# Side-chain replacements in a minibinder against thiamine diphosphokinase

The target is thiamine diphosphokinase from Clostridiales bacterium.

Target sequence: MKVAIILNAPELKEDVKEDYVVFADGAYKFKDKLKNKTILGVVGDFDTLDHIPEEEKIVKLTPEKDFTDGERAVYYAKESGADEIAIYGATGGKPDHVLGNLTLLSVAESLGLKAEIAGGNCVIRLVSGLIEEQSEIGRTVSLIPFGGEATVKYLYGLYYPFDKSSPLVLKCGNTLGLSNRATEKEFAFDVIKGEVLMIKYI

Starting binder sequence: QSIDPRNSLSARILLRMLRDLKGEEALQFVADYQEAVTRKELREAGGREPATSRRIRARYDGDRLIVTFSLVRRR

Folding the sequences together gives this model.
């Protein structure tokens, strides 16, 4: 089961593709855009949840857990039987919220969930090991180290680097992975150490 | 996820990468690629042996490099 998680952003520009939905916090404001979806629940604190019709499922984590609403939503999706999630409303807001929302990909990984962020004009995944992707020529792809240094061997289909025989280290303080470009209809790289955010633009 | 190894994304990528490799270099490259595939599949299965796994093998028939892509199921 693939579940959409809708975060509380200023807008929801994306078409939600999944049939099952979890709302985080005030993201329930987007309900009318999603009328043909099965709402699994709305997660958040009591202040937000008091204004939601009682016929909606409202699920709360225990109070002794110090989770954000996004984290609660990811946990709830897992408990509801998700094996994949797509996170909407994660980009476009305040920078600290956007950066925090990226960490939800790590939470999902820790729960064994396949996860992506749908960012309107891009998809963001946290990846390690061999990555093989379908693409289109000219599509922008950025690799950003996340949680530390990453060592990436570029195998095929990306413009940089020209010499693909040796791995490259991506780390804070360099931008070697930014604004790469698909040169073929497929591309591949191997994250042999660490993890990267793969941002693939549409 | 393709169930047809000949049409799989991995097959297209690997065959393109092999165009400029010959001899033992090509065989070693396929072996290394298979190891990367195996590591990824094991990680995705949480350390357990997956119910199906991709098998990518290479051999020479004379001067021709033969690359085989298959799915192997556990019994």
């Amino acid at each position: 089961m693939k579940v959409a998680i809708i975060l509380n952003a200023p807008e929801l520009k994306e078409d939600v593709k999944e049939d099952y939905v979890v709302f985080a916090d005030g993201a329930y404001k987007f309900k009318d855009k999603l009328k043909n979806k099965t709402i699994l629940g709305v997660v958040g604190d009591f202040d937000t949840l008091d204004h939601i019709p009682e016929e909606e499922k409202i699920v709360k984590l225990t109070p002794e857990k110090d989770f954000t609403d996004g984290e609660r939503a990811v946990y709830y999706a897992k408990e509801s039987g998700a094996d994949e999630i797509a996170i909407y409303g994660a980009t476009g807001g305040k920078p600290d919220h956007v950066l925090g929302n990226l960490t939800l990909l790590s939470v999902a990984e820790s729960l064994g969930l396949k996860a992506e962020i749908a960012g309107g004009n891009c998809v963001i995944r946290l990846v390690s090991g061999l990555i093989e992707e379908q693409s289109e020529i000219g599509r922008t792809v950025s690799l950003i180290p996340f949680g530390g240094e990453a060592t990436v061997k570029y195998l095929y289909g990306l413009y940089y680097p020209f010499d693909k025989s040796s791995p490259l280290v991506l780390k804070c303080g360099n931008t070697l992975g930014l604004s790469n470009r698909a040169t073929e209809k497929e591309f591949a790289f191997d994250v042999i150490k660490g993890e990267v955010l793969m941002i693939k633009y549409i | 996820q393709s169930i047809d190894p000949r049409n799989s994304l991995s097959a297209r990528i690997l065959l393109r990468m092999l165009r400029d490799l010959k001899g033992e270099e090509a065989l070693q490259f396929v072996a290394d690629y298979q190891e990367a595939v195996t590591r990824k599949e094991l990680r995705e299965a949480g350390g357990r042996e997956p119910a199906t796994s991709r098998r990518i093998r290479a051999r020479y028939d004379g001067d021709r490099l033969i690359v085989t892509f298959s799915l192997v199921r556990r019994r």

All structures and binding effects described here are computed rather than measured.

## Step 1

What does Ser10Thr + Arg43Tyr do to the starting binder?

It is predicted to boost binding. In helix 1, Thr10 keeps serine's hydrogen bond to target Glu132 and adds packing against it, plausibly through its extra methyl group. In helix 2, Tyr43 trades a glancing contact with target Ser128 and Gly129 for a hydrogen bond to Glu109. Either replacement could be responsible, and both enter the parent sequence, the best design so far.

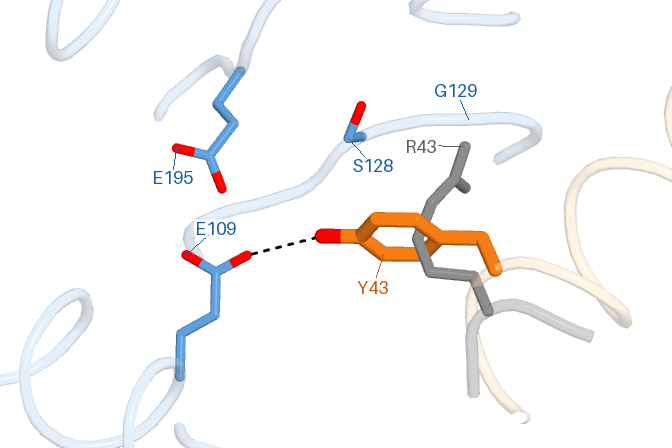
Arg43Tyr, with the old side chain gray, the new one orange, and target Glu109, Ser128 and Gly129 blue. In every panel, a dashed line is a polar contact in that particular model; the discussion ignores those that don't recur across predictions.

## Step 2

How does the parent sequence respond to Leu9Met + Ala36Thr?

The variant is expected to be a much weaker binder and is dropped. Leu9 in helix 1 had rested against target Glu132, Glu133 and Glu186, and Ala36 in helix 2 against target Leu130. No reliable pose emerges, but flexible methionine may fit loosely, or threonine may crowd Leu130.

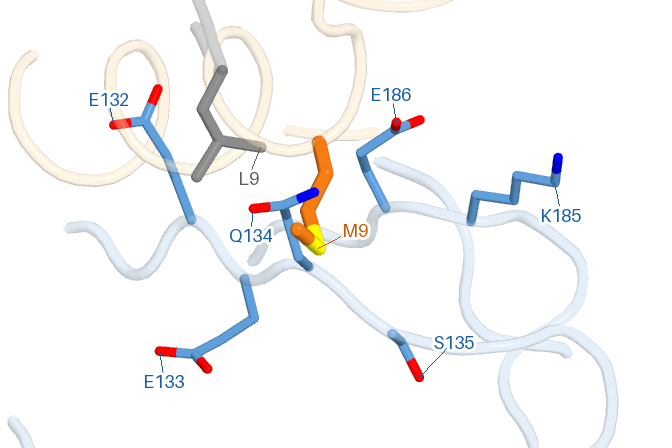
Leu9Met, overlaid on the earlier pose, near target Glu132, Glu133 and Glu186.

## Step 3

What follows from Arg12Asn + Arg16Tyr + Ala36Tyr?

The predicted effect is strongly negative, so the parent sequence stays. The replacements remove helix 1's salt bridges, from Arg12 to target Glu186 and from Arg16 to Glu184 and Glu186, and put a large ring where Ala36 met target Leu130. Lost charge pairing and crowding are both plausible, though the binder cannot be placed with confidence.

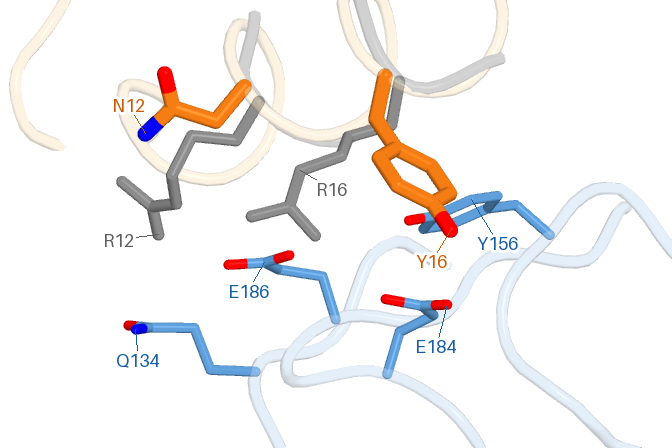
Arg12Asn + Arg16Tyr, overlaid on the earlier pose, near target Tyr156, Glu184 and Glu186.

## Step 4

How does Ser8Asp + Lys40Arg + Ser70Thr fare?

Predicted binding is about the same, and the set is not adopted. In helix 2, Lys40's hydrogen bond to the target's Ser128 backbone gives way to one from Arg40 to the Leu130 backbone, plus a salt bridge with Glu132. That gain may be offset as binder Arg54 loses its bridge to Glu132, and Arg16 its bridge to Glu184. Binder positions 8 and 70 make no lasting target contact.

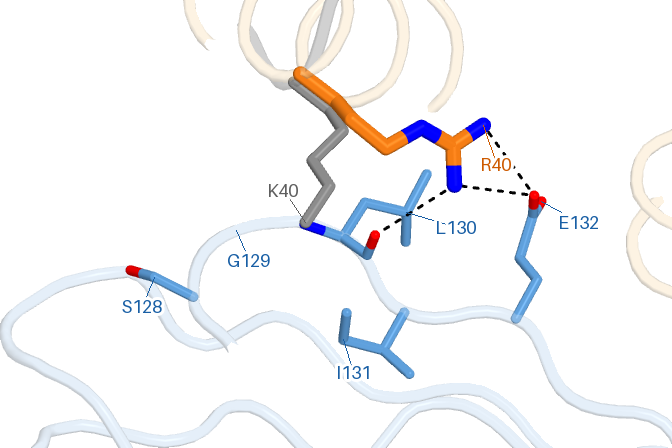
Lys40Arg beside target Ser128, Leu130 and Glu132.

## Step 5

What is the effect of Thr10Ser + Arg54Tyr?

This pair is predicted to diminish binding and is set aside. Ser10 still hydrogen-bonds to target Glu132 but lacks threonine's packing, while Tyr54 in strand 1 gives up arginine's salt bridge to that residue. Binder Lys40 takes over the bridge, apparently without making up for these and other losses.

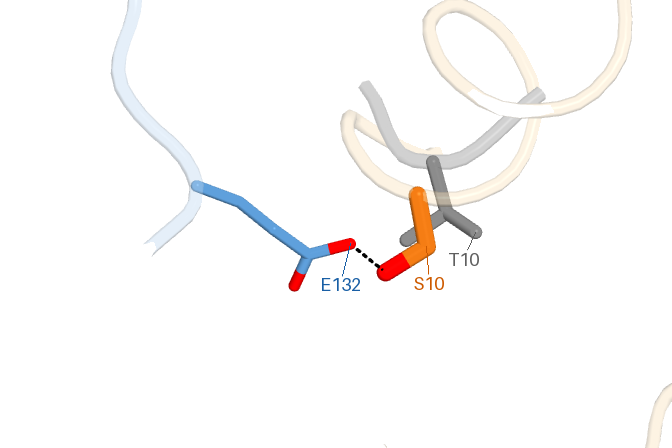
Thr10Ser next to target Glu132.

## Step 6

How does Leu9Gln + Val37Ala + Arg39Lys + Arg54Lys compare with the parent sequence?

The variant is predicted to bind far more weakly and is discarded. Gln9 only grazes the surface that leucine covered, and position 37 stays marginal to target Leu130. Lys39 loses arginine's salt bridge to target Asp190, and Lys54 the one to Glu132, suggesting that these pairings need arginine's reach as well as its charge.

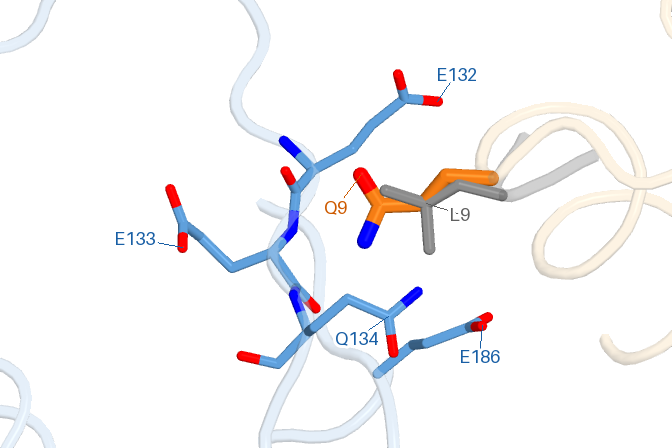
Leu9Gln by target Glu132, Glu133, Gln134 and Glu186.

## Step 7

What happens with Ser8Asp + Lys40Arg + Tyr43Arg?

The set is predicted to stabilize the complex and joins the parent sequence. Arg40 again engages the target's Leu130 backbone and Glu132, while binder Arg54 again loses its bridge. Arg43 turns tyrosine's hydrogen bond with target Glu109 into a salt bridge and also hydrogen-bonds to Ser128. Comparison with step 4 points to Arg43 as the likely help in this setting, although that variant also differed at position 70.

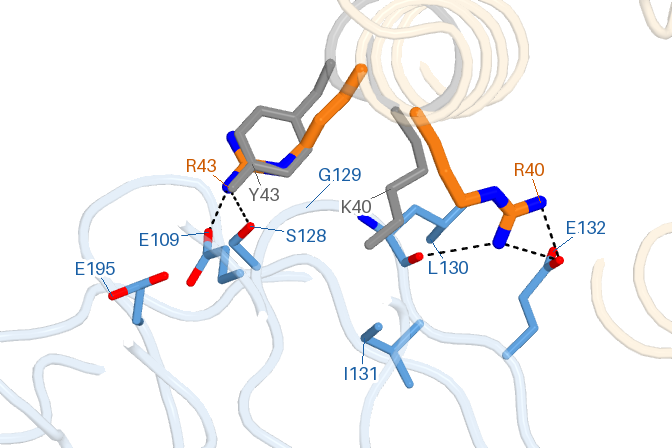
Lys40Arg + Tyr43Arg with target Glu109, Ser128, Leu130 and Glu132.

## Step 8

Where does Met17Leu + Arg19Tyr + Arg40Phe + Arg43Tyr lead?

Much weaker binding is predicted, and nothing is kept. Met17 had lain against target Tyr154 and Tyr156, while Arg19 had no steady partner. Aromatic rings at binder positions 40 and 43 cannot form the salt bridges to target Glu132 and Glu109, a possible cause that remains uncertain without a dependable pose.

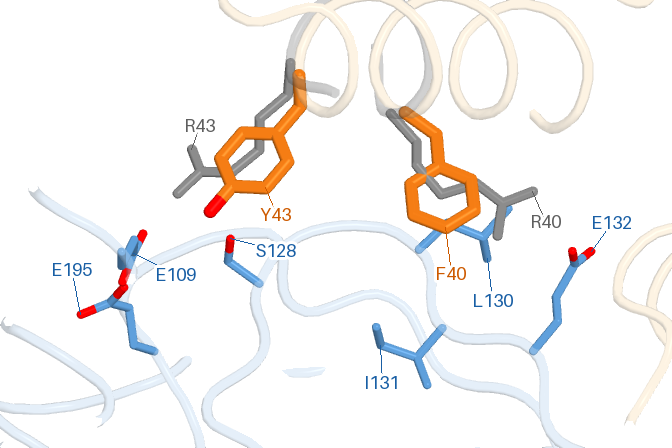
Arg40Phe + Arg43Tyr, overlaid on the earlier pose, near target Glu109, Leu130 and Glu132.

## Step 9

What comes of Ile13Thr + Arg16Phe + Val37Phe?

These replacements are predicted to destabilize the complex severely and are rejected. Ile13 in helix 1 had nestled among target Glu132, Tyr156, Glu186 and Ala188, and threonine offers less nonpolar surface. Phe16 cannot keep the salt bridge to target Glu184, and Phe37 adds bulk near Leu130. The modelled pose is too uncertain to separate these explanations.

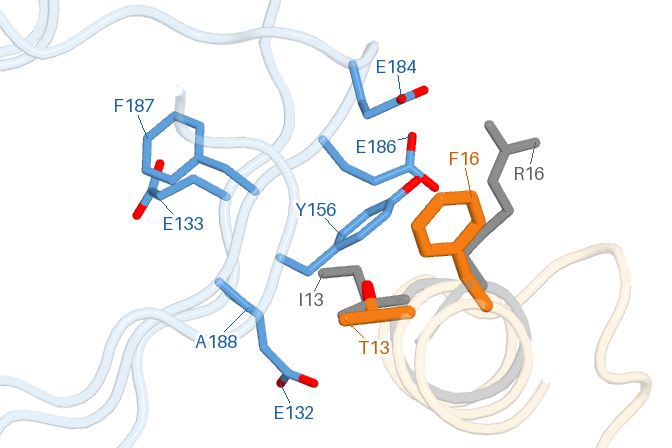
Ile13Thr + Arg16Phe near target Tyr156, Glu184, Glu186 and Ala188.

## Step 10

How does Asp32Glu + Ala36Val + Arg40Ala affect the design?

The predicted effect is sharply negative, leaving the parent sequence unchanged. Asp32 had only brushed target Tyr154. Ala40 cannot reproduce arginine's polar contacts with target Leu130 and Glu132, and branched Val36 may be too large beside Leu130, though there is no trustworthy pose to confirm this.

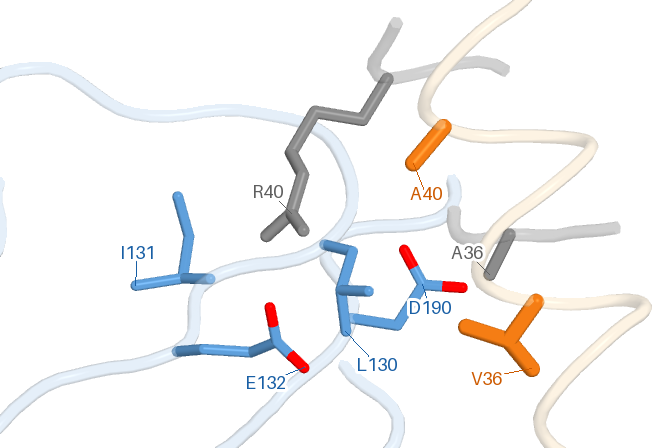
Ala36Val + Arg40Ala near target Leu130, Glu132 and Asp190.

## Step 11

What does Arg19Asp + Tyr33Asp + Ala36Ile + Arg39Tyr bring?

The result is expected to be a far weaker binder and is not retained. Tyr33 in helix 2 had leaned on target Leu130 and hydrogen-bonded to Glu132, which aspartate might instead repel. Position 36 grows again, and Tyr39 cannot salt-bridge to target Asp190. No clear binding arrangement is found.

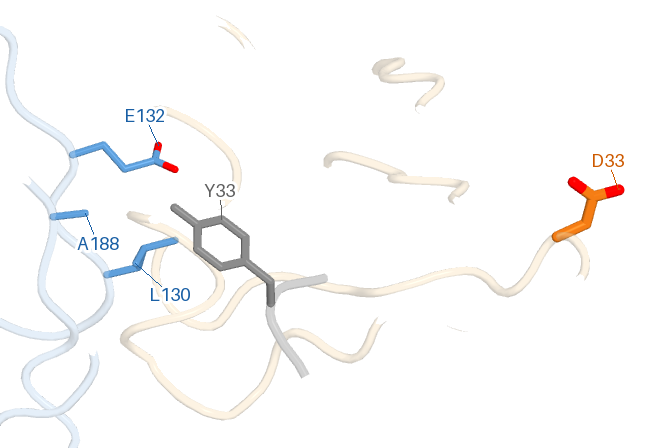
Tyr33Asp, overlaid on the earlier pose, near target Leu130, Glu132 and Ala188.

## Step 12

How does the binder respond to Arg12Pro + Tyr33Leu + Arg43Pro?

The combination is predicted to diminish binding greatly and is dropped. The prolines remove salt bridges to target Glu186 and Glu109 and, lacking a backbone amide hydrogen, may disrupt both helices. Leu33 has no hydroxyl to offer target Glu132. With the pose unresolved, these causes remain inferences.

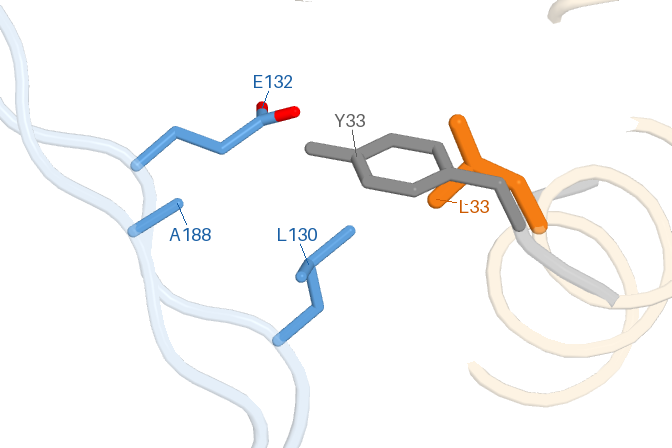
Tyr33Leu, overlaid on the earlier pose, near target Leu130 and Glu132.

## Step 13

What results from Ile13Tyr + Met17Asp + Arg39Trp + Arg40Met?

This design is predicted to bind much more weakly, so the parent sequence stands. Tyr13 may overfill isoleucine's site, and Asp17 puts a charge where methionine met target Tyr154 and Tyr156. The arginines that paired with target Asp190 and Glu132 are also gone, and the binder finds no convincing placement.

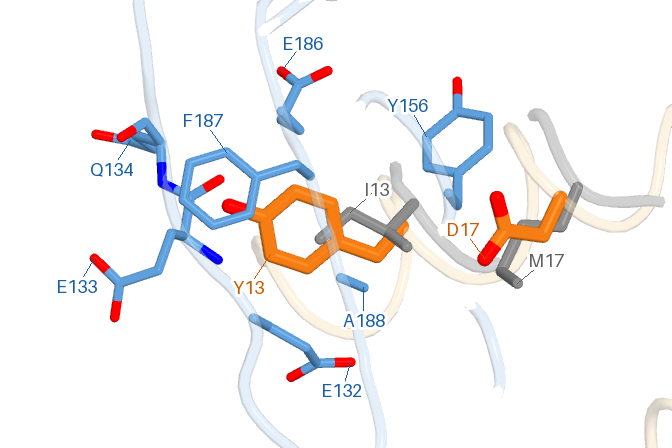
Ile13Tyr + Met17Asp, overlaid on the earlier pose, near target Glu132, Tyr156 and Ala188.

## Step 14

How does Asn7Arg + Phe29Leu + Thr38Ser + Arg74Asn turn out?

The variant is predicted to bind more tightly and becomes the parent sequence. Leu29 in helix 2 gives up phenylalanine's packing against target Tyr154, while binder Met17 regains contact with Leu155. Binder positions 7, 38 and 74 have no steady target partner before or after. The contacts do not clearly explain the gain.

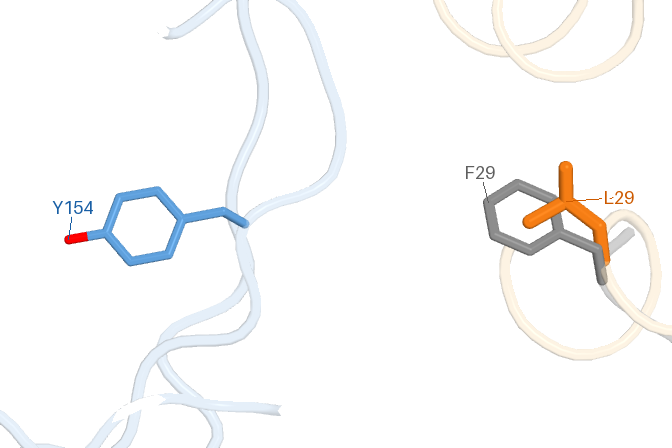
Phe29Leu near target Tyr154.

## Step 15

What effect does Leu9Ile + Arg40Gln have?

The pair is predicted to destabilize the complex and is not kept. Ile9 touches the same target residues as leucine. Gln40 preserves the hydrogen bond to the target's Leu130 backbone but loses the Glu132 salt bridge. The missing charge may matter, although binder Thr10 and Ala36 also lose their packing.

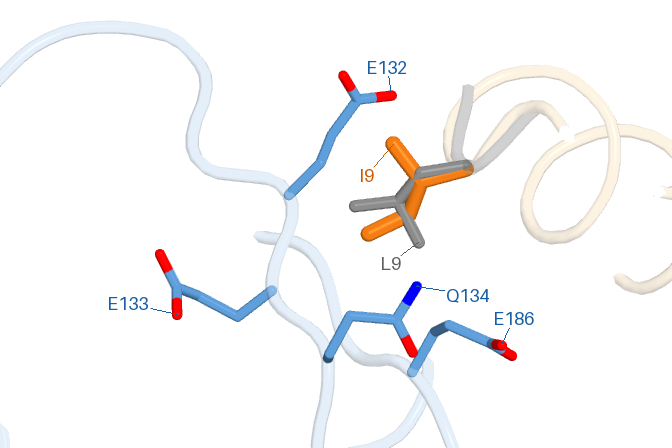
Leu9Ile beside target Glu132, Glu133, Gln134 and Glu186.

## Step 16

How does Arg16His + Ala36Phe + Arg40Asp perform?

A much weaker binder is expected, and the set is discarded. His16 stays against target Tyr156 but loses the bridge to Glu186. Phe36 meets target Lys153, Leu155 and Asp190 instead of Leu130, which binder Tyr33 also leaves. Asp40 keeps the backbone hydrogen bond but cannot pair with target Glu132 and may repel it.

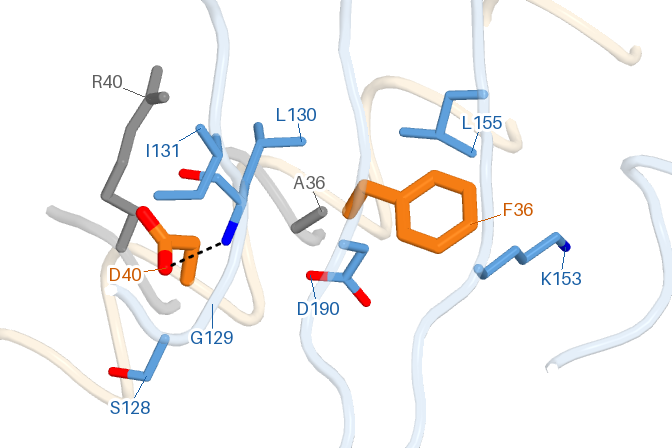
Ala36Phe + Arg40Asp with target Leu130, Lys153, Leu155 and Asp190.

## Step 17

What happens with Leu9Asn + Ile13Leu?

The predicted effect is heavily negative, and the parent sequence remains. Asn9 loses leucine's contacts, and Leu13 retains only target Glu132. The binder shifts, gaining a salt bridge from its Asp32 to target Lys153 but losing Arg12's bridge and bringing its Asp20 near the like-charged target Glu184. Leu9 and Ile13 together therefore seem to hold helix 1 in place.

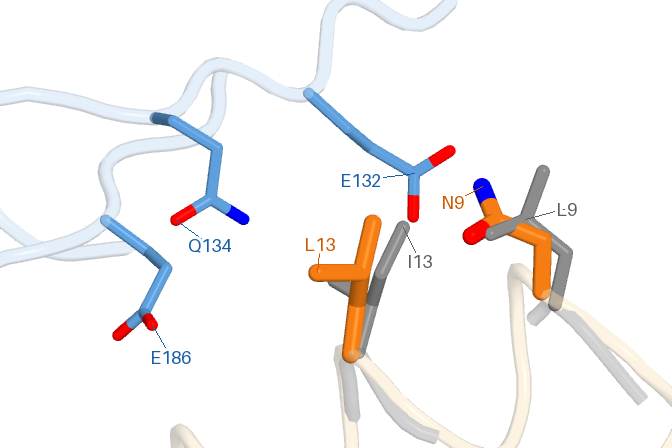
Leu9Asn + Ile13Leu, with the old binder overlaid on the new pose, near target Glu132, Gln134 and Glu186.

## The final design

The best design overall comes from step 14: QSIDPRRDLTARILLRMLRDLKGEEALQLVADYQEAVSRRELREAGGREPATSRRIRARYDGDRLIVTFSLVRNR

It carries Asn7Arg + Ser8Asp + Ser10Thr + Phe29Leu + Thr38Ser + Lys40Arg + Arg74Asn. It is predicted to bind far more tightly than the start, with a confidently modelled interface.

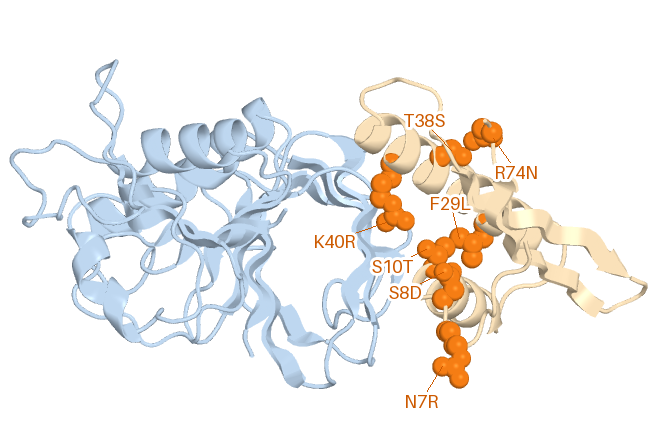
The final complex, with the target pale blue, the binder pale orange, and side chains that differ from the start as orange spheres.

## What this target wants from a binder

The predictions favor two helices that combine nonpolar packing with positive charge against the target's acidic strands. Because replacements came in groups, individual preferences are inferred.

On helix 1, they favor nonpolar Leu9 and Ile13 against the target surface around Glu132 and Glu186, and Met17 against Leu155 and Tyr156. Binder Thr10 offers target Glu132 a hydroxyl, while Arg12 and Arg16 pair with Glu186.

On helix 2, they favor aromatic Tyr33 and small Ala36 against target Leu130, with Arg39 paired to Asp190 and Arg40 spanning the Leu130 backbone and Glu132. Binder Arg43 appears useful alongside Arg40, although it is not among the final interface's main contacts.

The predictions disfavor combinations that put polar side chains at binder positions 9 or 13, enlarge position 36, remove the charge from positions 12, 16, 39 or 40, place acids beside target Glu132, or introduce proline into the helices.